The target was a bacterial lipoyl-binding domain-containing protein.

Target sequence: MGRVALEGAALSLRAPMPGLVLRVLVAEGEQVHPGRPLVVIEAMKMENELRAAGAGLVRRVLVAPGDAVEKGALLVELGPGAR

Starting nanobody (both chains are numbered sequentially): QVQLVESGGGLVQAGDSLRLSCAASGRNFSDYPMGWFRQALGKEREFVAVISGNGDVTYYTDSVKGRFTISRDNAKNTVYLQMNSLKPEDTAVYYCARIRGIRSPSGVSPSDVDYWGQGTQVTVSS

Folding the sequences together gives this model.
């Protein structure tokens, strides 16, 4: 089966809930594999490690430690970059 | 609980090279950006270099570009700073740091640091 490339928007990381950004573990230009932790947010006194759903190139990082984010906020924009 | 231990500092002459090492404890070392800062006597701690978790992305302060190279060996939980063509202006205590997040080309400030190492002295005589 040929790899069906998902569009960058489908691979991009959005906040699944409101929270405070604690750490941003990737940089623009970095290649990531599925499961790579990208951003850690604090919600309801729990750290939530938000991971890449697939392989990709980090196109933009839109948040920094200390930022408050709402559900659905774009945190990391991924694009096709695997190979 | 992360501990960072620097080594490799010393007294050298202008034009010499040194390689600093930083041994990191803790889990998931490869997930975290790492960096080097330095503090000259009477000055504030300043950013020198940063490297992304997988090593793909690096940034340097302007005064060290072309002379210093940051690298990492994720199998050994170690970060390096290769310092070539050293100048007296490079004299400082050098600190290894684990970084909360890399800001784009602006580099990293001390407020972006999770954990600091103890520091290693580099002294460059003319």
């Amino acid at each position: 089966m040929g790899r069906v490339a998902l569009e960058g928007a489908a691979l991009s990381l959005r906040a699944p809930m409101p929270g405070l950004v604690l750490r941003v573990l990737v940089a623009e230009g970095e290649q990531v594999h599925p499961g790579r932790p990208l951003v850690v947010i604090e919600a309801m006194k729990m750290e939530n490690e938000l991971r890449a759903a697939g392989a990709g190139l980090v196109r933009r990082v839109l948040v920094a430690p200390g930022d408050a984010v709402e559900k659905g906020a774009l945190l990391v924009e991924l694009g096709p970059g695997a190979r | 609980q992360v501990q960072l231990v620097e080594s490799g500092g010393g007294l050298v002459q202008a034009g010499d090279s040194l390689r600093l090492s930083c041994a990191a404890s803790g889990r998931n070392f490869s997930d975290y950006p790492m960096g080097w800062f330095r503090q000259a006597l009477g000055k504030e701690r300043e950013f020198v270099a940063v490297i992304s978790g997988n090593g793909d992305v690096t940034y340097y302060t302007d005064s060290v570009k072309g002379r210093f190279t940051i690298s990492r060996d994720n199998a050994k939980n170690t970060v390096y700073l290769q310092m070539n063509s050293l100048k007296p202006e490079d004299t400082a205590v050098y600190y290894c740091a684990r970084i909360r997040g890399i800001r784009s080309p602006s580099g990293v400030s001390p407020s972006d640091v999770d954990y600091w190492g103890q520091g290693t002295q580099v002294t460059v005589s003319s």

All structures and binding effects described here came from computation rather than experiment.

## Step 1: Arg103Gln

The swap Arg103Gln, in the binder's CDR3 loop, was predicted to weaken binding greatly. The arginine had only grazed target Ala64, yet with glutamine the nanobody could not be placed confidently. Losing a positive charge against a fairly acidic site may have mattered, but that faint contact does not explain the loss.

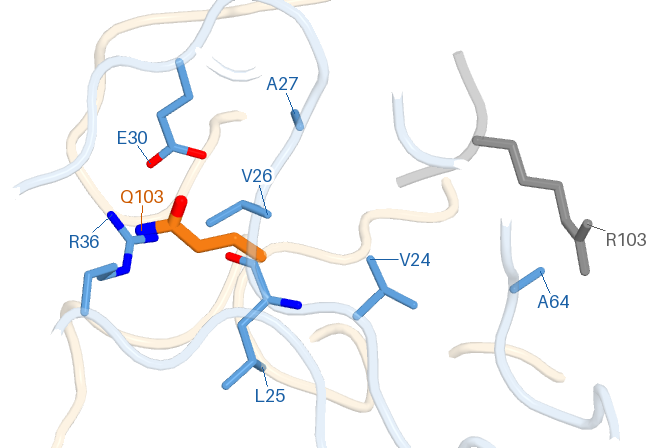
Arg103Gln overlaid on the earlier pose near target Ala27 and Ala64, with the old side chain gray, the new one orange and target residues blue. Dashes in these pictures mark polar contacts in a single prediction; a bond that most other predictions lack is treated as absent in the text.

## Step 2: Asp56Leu

With Asp56Leu in CDR2, predicted binding was much weaker than for the starting design. The aspartate had rested against target Glu30 and hydrogen-bonded to the backbone of target Gln31. A leucine side chain cannot make that bond, which may be why no reliable pose emerged.

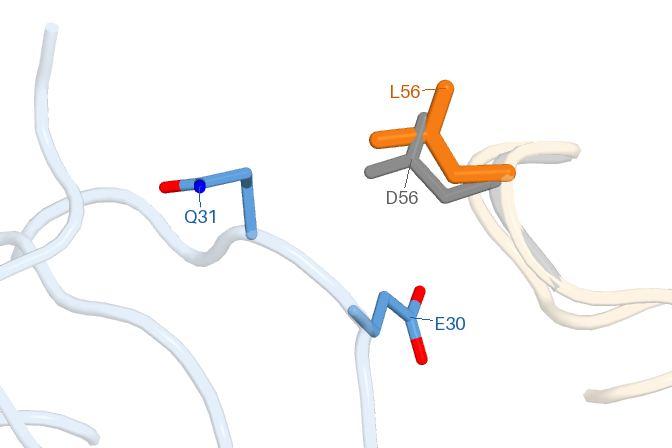
Asp56Leu overlaid on the earlier pose, beside target Glu30 and Gln31.

## Step 3: Tyr32Ala

Tyr32Ala, in CDR1, had a negative predicted effect. The tyrosine had lain against target Leu25, whereas alanine kept no steady contact with the target. An aromatic ring can cover an exposed leucine, and a lone methyl group was probably too short to do so.

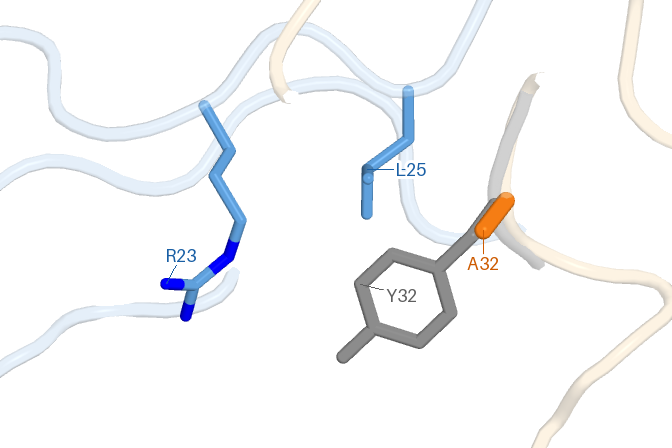
Tyr32Ala with target Arg23 and Leu25.

## Step 4: Asp114Thr

The CDR3 swap Asp114Thr was expected to reduce affinity sharply. The aspartate had made only marginal contact with target Arg23, and the variant's placement was uncertain. Binder Arg98 also sat near that arginine, so the acid may have eased the repulsion between two positive charges.

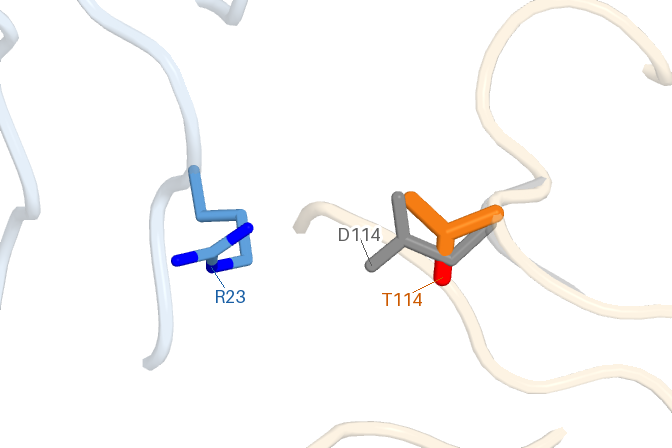
Asp114Thr laid onto the earlier pose, next to target Arg23.

## Step 5: Tyr59Lys

Predicted binding was weaker after Tyr59Lys in CDR2. The tyrosine had brushed target Glu28. Lysine could in principle pair with that acid, but it formed no lasting target contact: a nearby opposite charge does not guarantee a salt bridge.

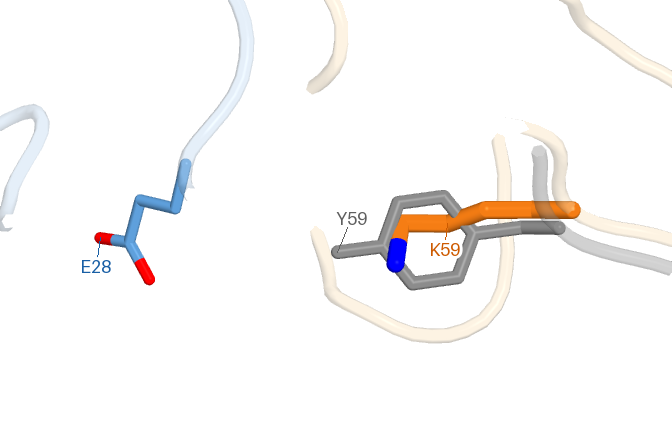
Tyr59Lys with target Glu28.

## Step 6: Asn54Tyr

Asn54Tyr, also in CDR2, had a strongly negative predicted effect. The asparagine had nestled against target Glu30, bonding to it through its own backbone, and had also hydrogen-bonded to the backbone of target Gln31. The variant had no dependable pose, suggesting that a bulky ring could not preserve this close polar fit.

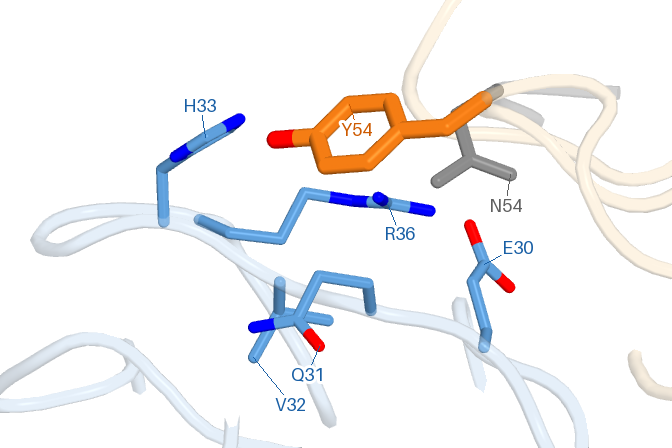
Asn54Tyr among target Glu30, Gln31, His33 and Arg36.

## Step 7: Gly53Tyr

Next door in the binder, Gly53Tyr was predicted to weaken binding severely. The glycine had lightly touched target Glu30 and Arg36, and with tyrosine the complex could not be modelled confidently. Glycine takes little room and permits unusual backbone angles, and this loop may have needed either property.

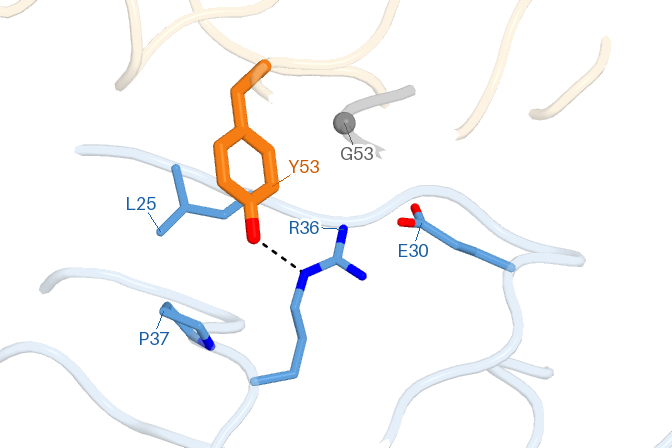
Gly53Tyr with target Leu25, Glu30, Arg36 and Pro37.

## Step 8: Val57Asp

Val57Asp in CDR2 made predicted binding far weaker, leaving the starting design as the current lead. The valine had sat against target Ala27, Gly29 and Glu30, while aspartate gave no trustworthy pose. The swap probably traded a nonpolar contact for repulsion from target Glu28 and Glu30.

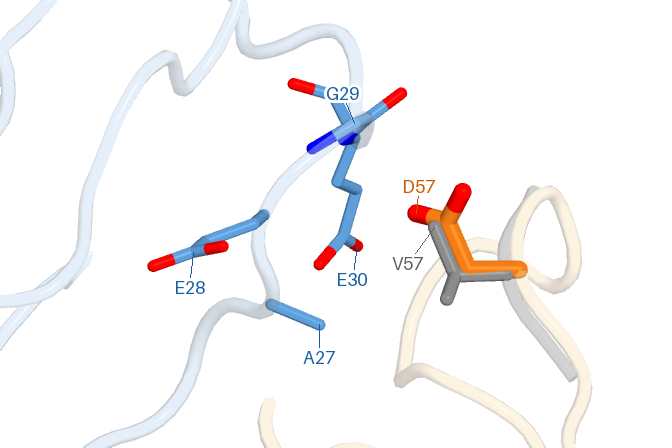
Val57Asp overlaid on the earlier pose, facing target Ala27, Glu28, Gly29 and Glu30.

## Step 9: Ile102Tyr

Ile102Tyr, in CDR3, was expected to enhance affinity greatly, and this variant became the current lead. The tyrosine leaned on target Ala27, just as the isoleucine had. The new contacts appeared one residue along, where binder Arg103 now lay against target Val63 and formed a salt bridge with target Asp67. The larger ring may have settled the loop so that the arginine could reach an oppositely charged partner. A swap can thus matter through its neighbors even when its own partner stays the same.

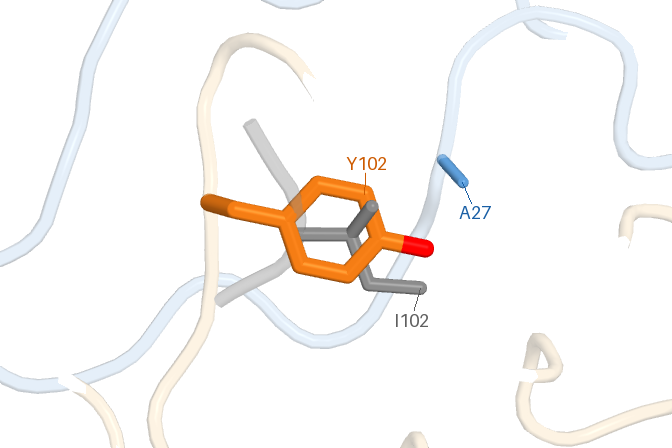
Ile102Tyr beside target Ala27.

## Step 10: Asn54His

Added to the lead carrying Tyr102, Asn54His had a large negative predicted effect. The asparagine's hydrogen bonds to target Glu30 and Gln31 gave way to an uncertain pose. Histidine can also donate and accept hydrogen bonds, so the result suggests that size and geometry mattered beyond polarity alone.

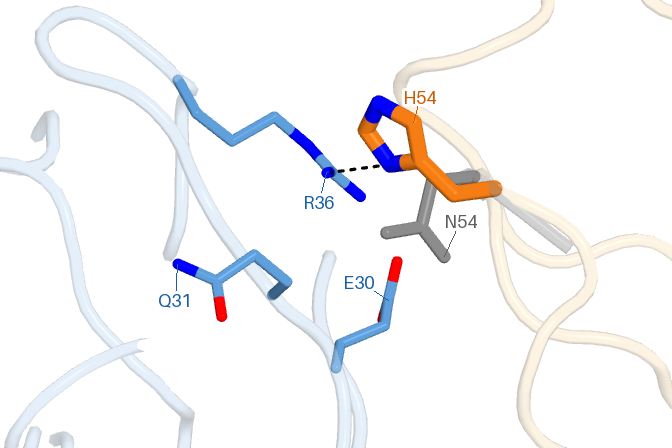
Asn54His with target Glu30, Gln31 and Arg36.

## Step 11: Ser52Tyr

Predicted binding was much weaker with Ser52Tyr in CDR2. The small serine had fitted against target Glu30, but the tyrosine variant found no convincing placement. Its ring may have crowded the place where this loop met the target.

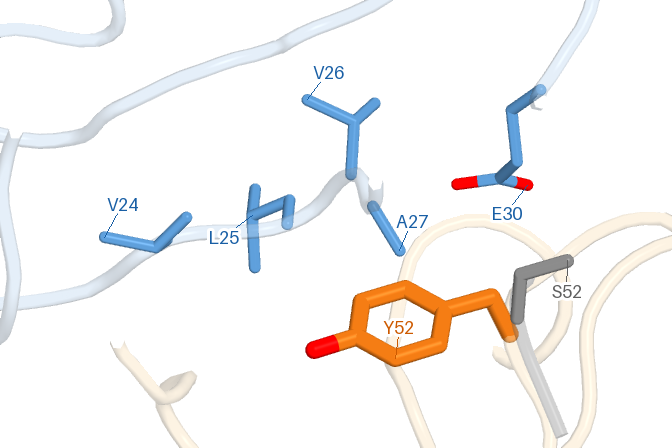
Ser52Tyr near target Val24, Leu25, Val26, Ala27 and Glu30.

## Step 12: Ser52Asn

Ser52Asn, at the same binder position, was expected to reduce affinity steeply. Asparagine is polar like serine and only modestly larger, yet putting it beside target Glu30 also left the binding mode unresolved. Together, the two swaps suggest very little spare room here.

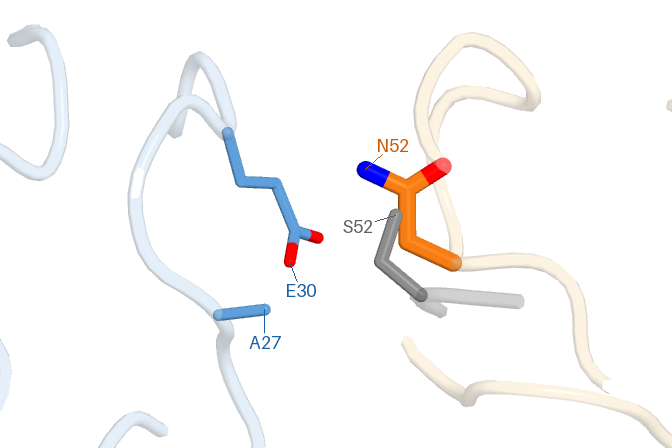
Ser52Asn with target Ala27 and Glu30.

## Step 13: Tyr32Lys

The predicted effect of Tyr32Lys in CDR1 was strongly negative. The ring that had covered target Leu25 was gone, and no reliable complex was obtained. Lysine offers the length that alanine lacked, so the two results point to a need for a broad, largely nonpolar surface.

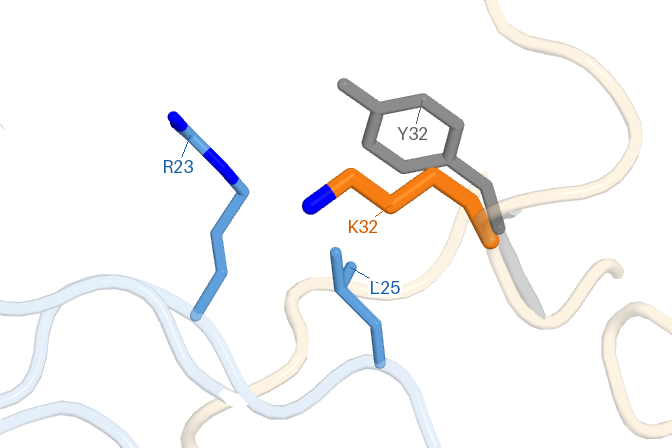
Tyr32Lys laid onto the earlier pose, near target Arg23 and Leu25.

## Step 14: Asn54Val

Asn54Val was predicted to weaken binding substantially. Where the binder's asparagine had engaged target Glu30 and Gln31, valine left the pose in doubt. Valine is similar in size but branches close to the backbone and has no polar group, so compactness alone was apparently not enough.

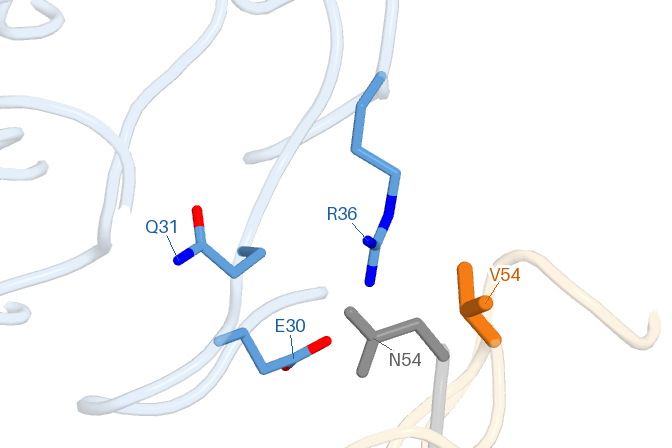
Asn54Val beside target Glu30, Gln31 and Arg36.

## Step 15: Gly53His

With Gly53His in CDR2, predicted binding was far weaker than for the current lead. The glycine had only skimmed target Glu30 and Arg36, yet the histidine variant could not be positioned with confidence. As with tyrosine, crowding or a strained loop was a plausible cause.

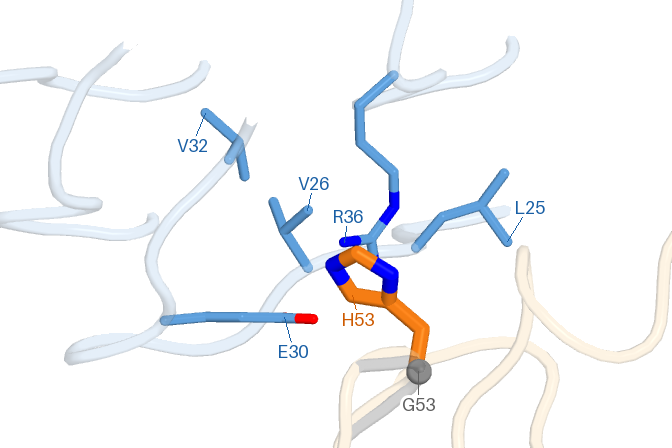
Gly53His overlaid on the earlier pose, among target Leu25, Glu30 and Arg36.

## Step 16: Pro33Ile

Pro33Ile, in CDR1, was predicted to strengthen binding, and it joined Ile102Tyr in the current lead. Both proline and isoleucine contacted target Leu25. The larger aliphatic side chain may have covered that leucine better, or removing proline's ring may have relaxed the backbone. Meanwhile, binder Tyr102 lost its contact with target Ala27, so the contacts alone do not account for the gain.

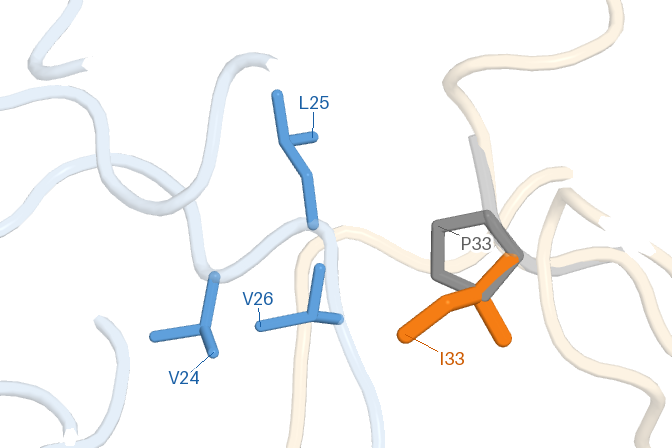
Pro33Ile with target Val24, Leu25 and Val26.

## Step 17: Gly53Arg

On the lead carrying both swaps, Gly53Arg had a heavily negative predicted effect. By then the glycine's backbone was hydrogen-bonded to target Glu30. Arginine might have paired with that acid, but it yielded no credible pose. Like tyrosine and histidine, it probably did not suit the available space or the loop's shape.

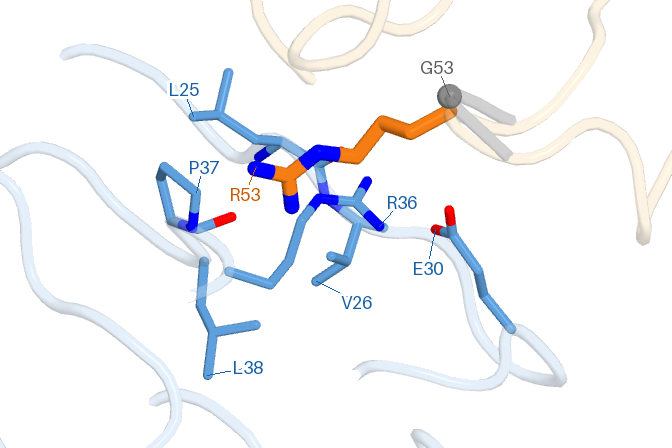
Gly53Arg laid onto the earlier pose, near target Leu25, Glu30, Arg36 and Pro37.

## Step 18: Val57Ile

Val57Ile in CDR2 was expected to reduce affinity and was not kept. Isoleucine met the same target residues as valine (Ala27, Gly29 and Glu30), so no lost partner explains the result. The extra carbon may have spoiled a snug fit, though less drastically than aspartate's charge.

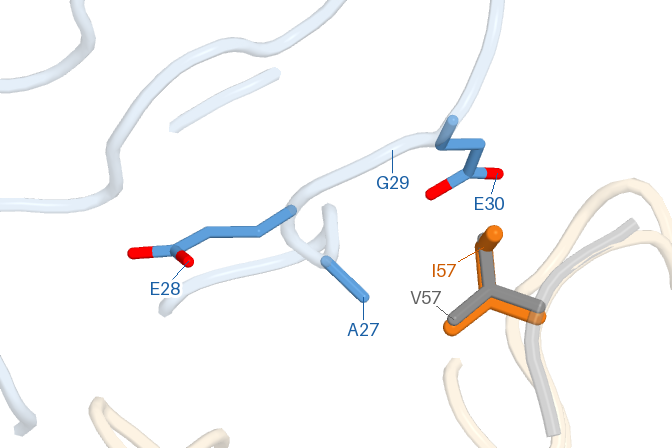
Val57Ile facing target Ala27, Glu28, Gly29 and Glu30.

## The resulting design

The best design overall was Pro33Ile + Ile102Tyr, with a confidently modelled interface and much stronger predicted binding than the starting nanobody.

Final sequence: QVQLVESGGGLVQAGDSLRLSCAASGRNFSDYIMGWFRQALGKEREFVAVISGNGDVTYYTDSVKGRFTISRDNAKNTVYLQMNSLKPEDTAVYYCARIRGYRSPSGVSPSDVDYWGQGTQVTVSS

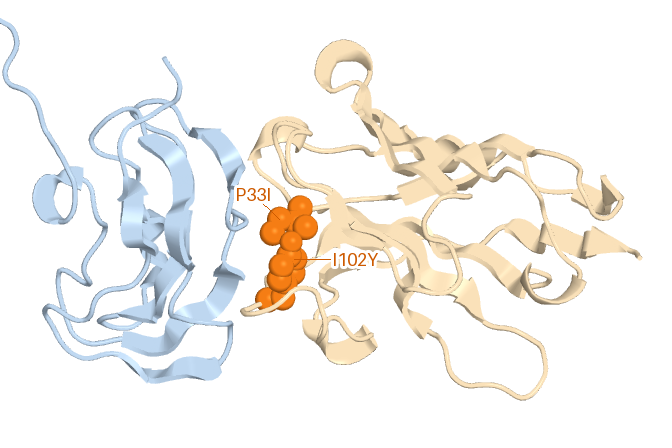
The whole final complex, with the target pale blue, the binder pale orange, and binder Ile33 and Tyr102 as orange spheres.

## What the predictions favor

Around target Glu30 and Gln31, the predictions favored a compact CDR2: a small serine at binder position 52, glycine at 53, a hydrogen-bonding asparagine at 54 and a modest, nonpolar valine at 57. Binder Asp56 and Tyr59 were also preferred to their replacements, although neither was among the final design's main contacts.

At target Leu25, they favored nonpolar cover from CDR1, with an aromatic ring at binder position 32 and isoleucine at 33. Nearby, binder Asp31 rested on target Pro37 but was never varied.

In CDR3, they favored tyrosine at binder position 102, apparently for an indirect effect, and arginine at 103, which ended up against target Ala64 and salt-bridged to target Asp67. Binder Arg100, also untested, made a backbone-to-backbone hydrogen bond with target Val24 and lay against target Leu22, Arg23 and Pro65.

The predictions argued against adding bulk at binder positions 52, 53 or 57, replacing Asn54, putting an acid at 57, or giving up the ring at 32. They also favored keeping the charges of binder Arg103 and Asp114, whose faint starting contacts were a poor guide to the cost of replacing them.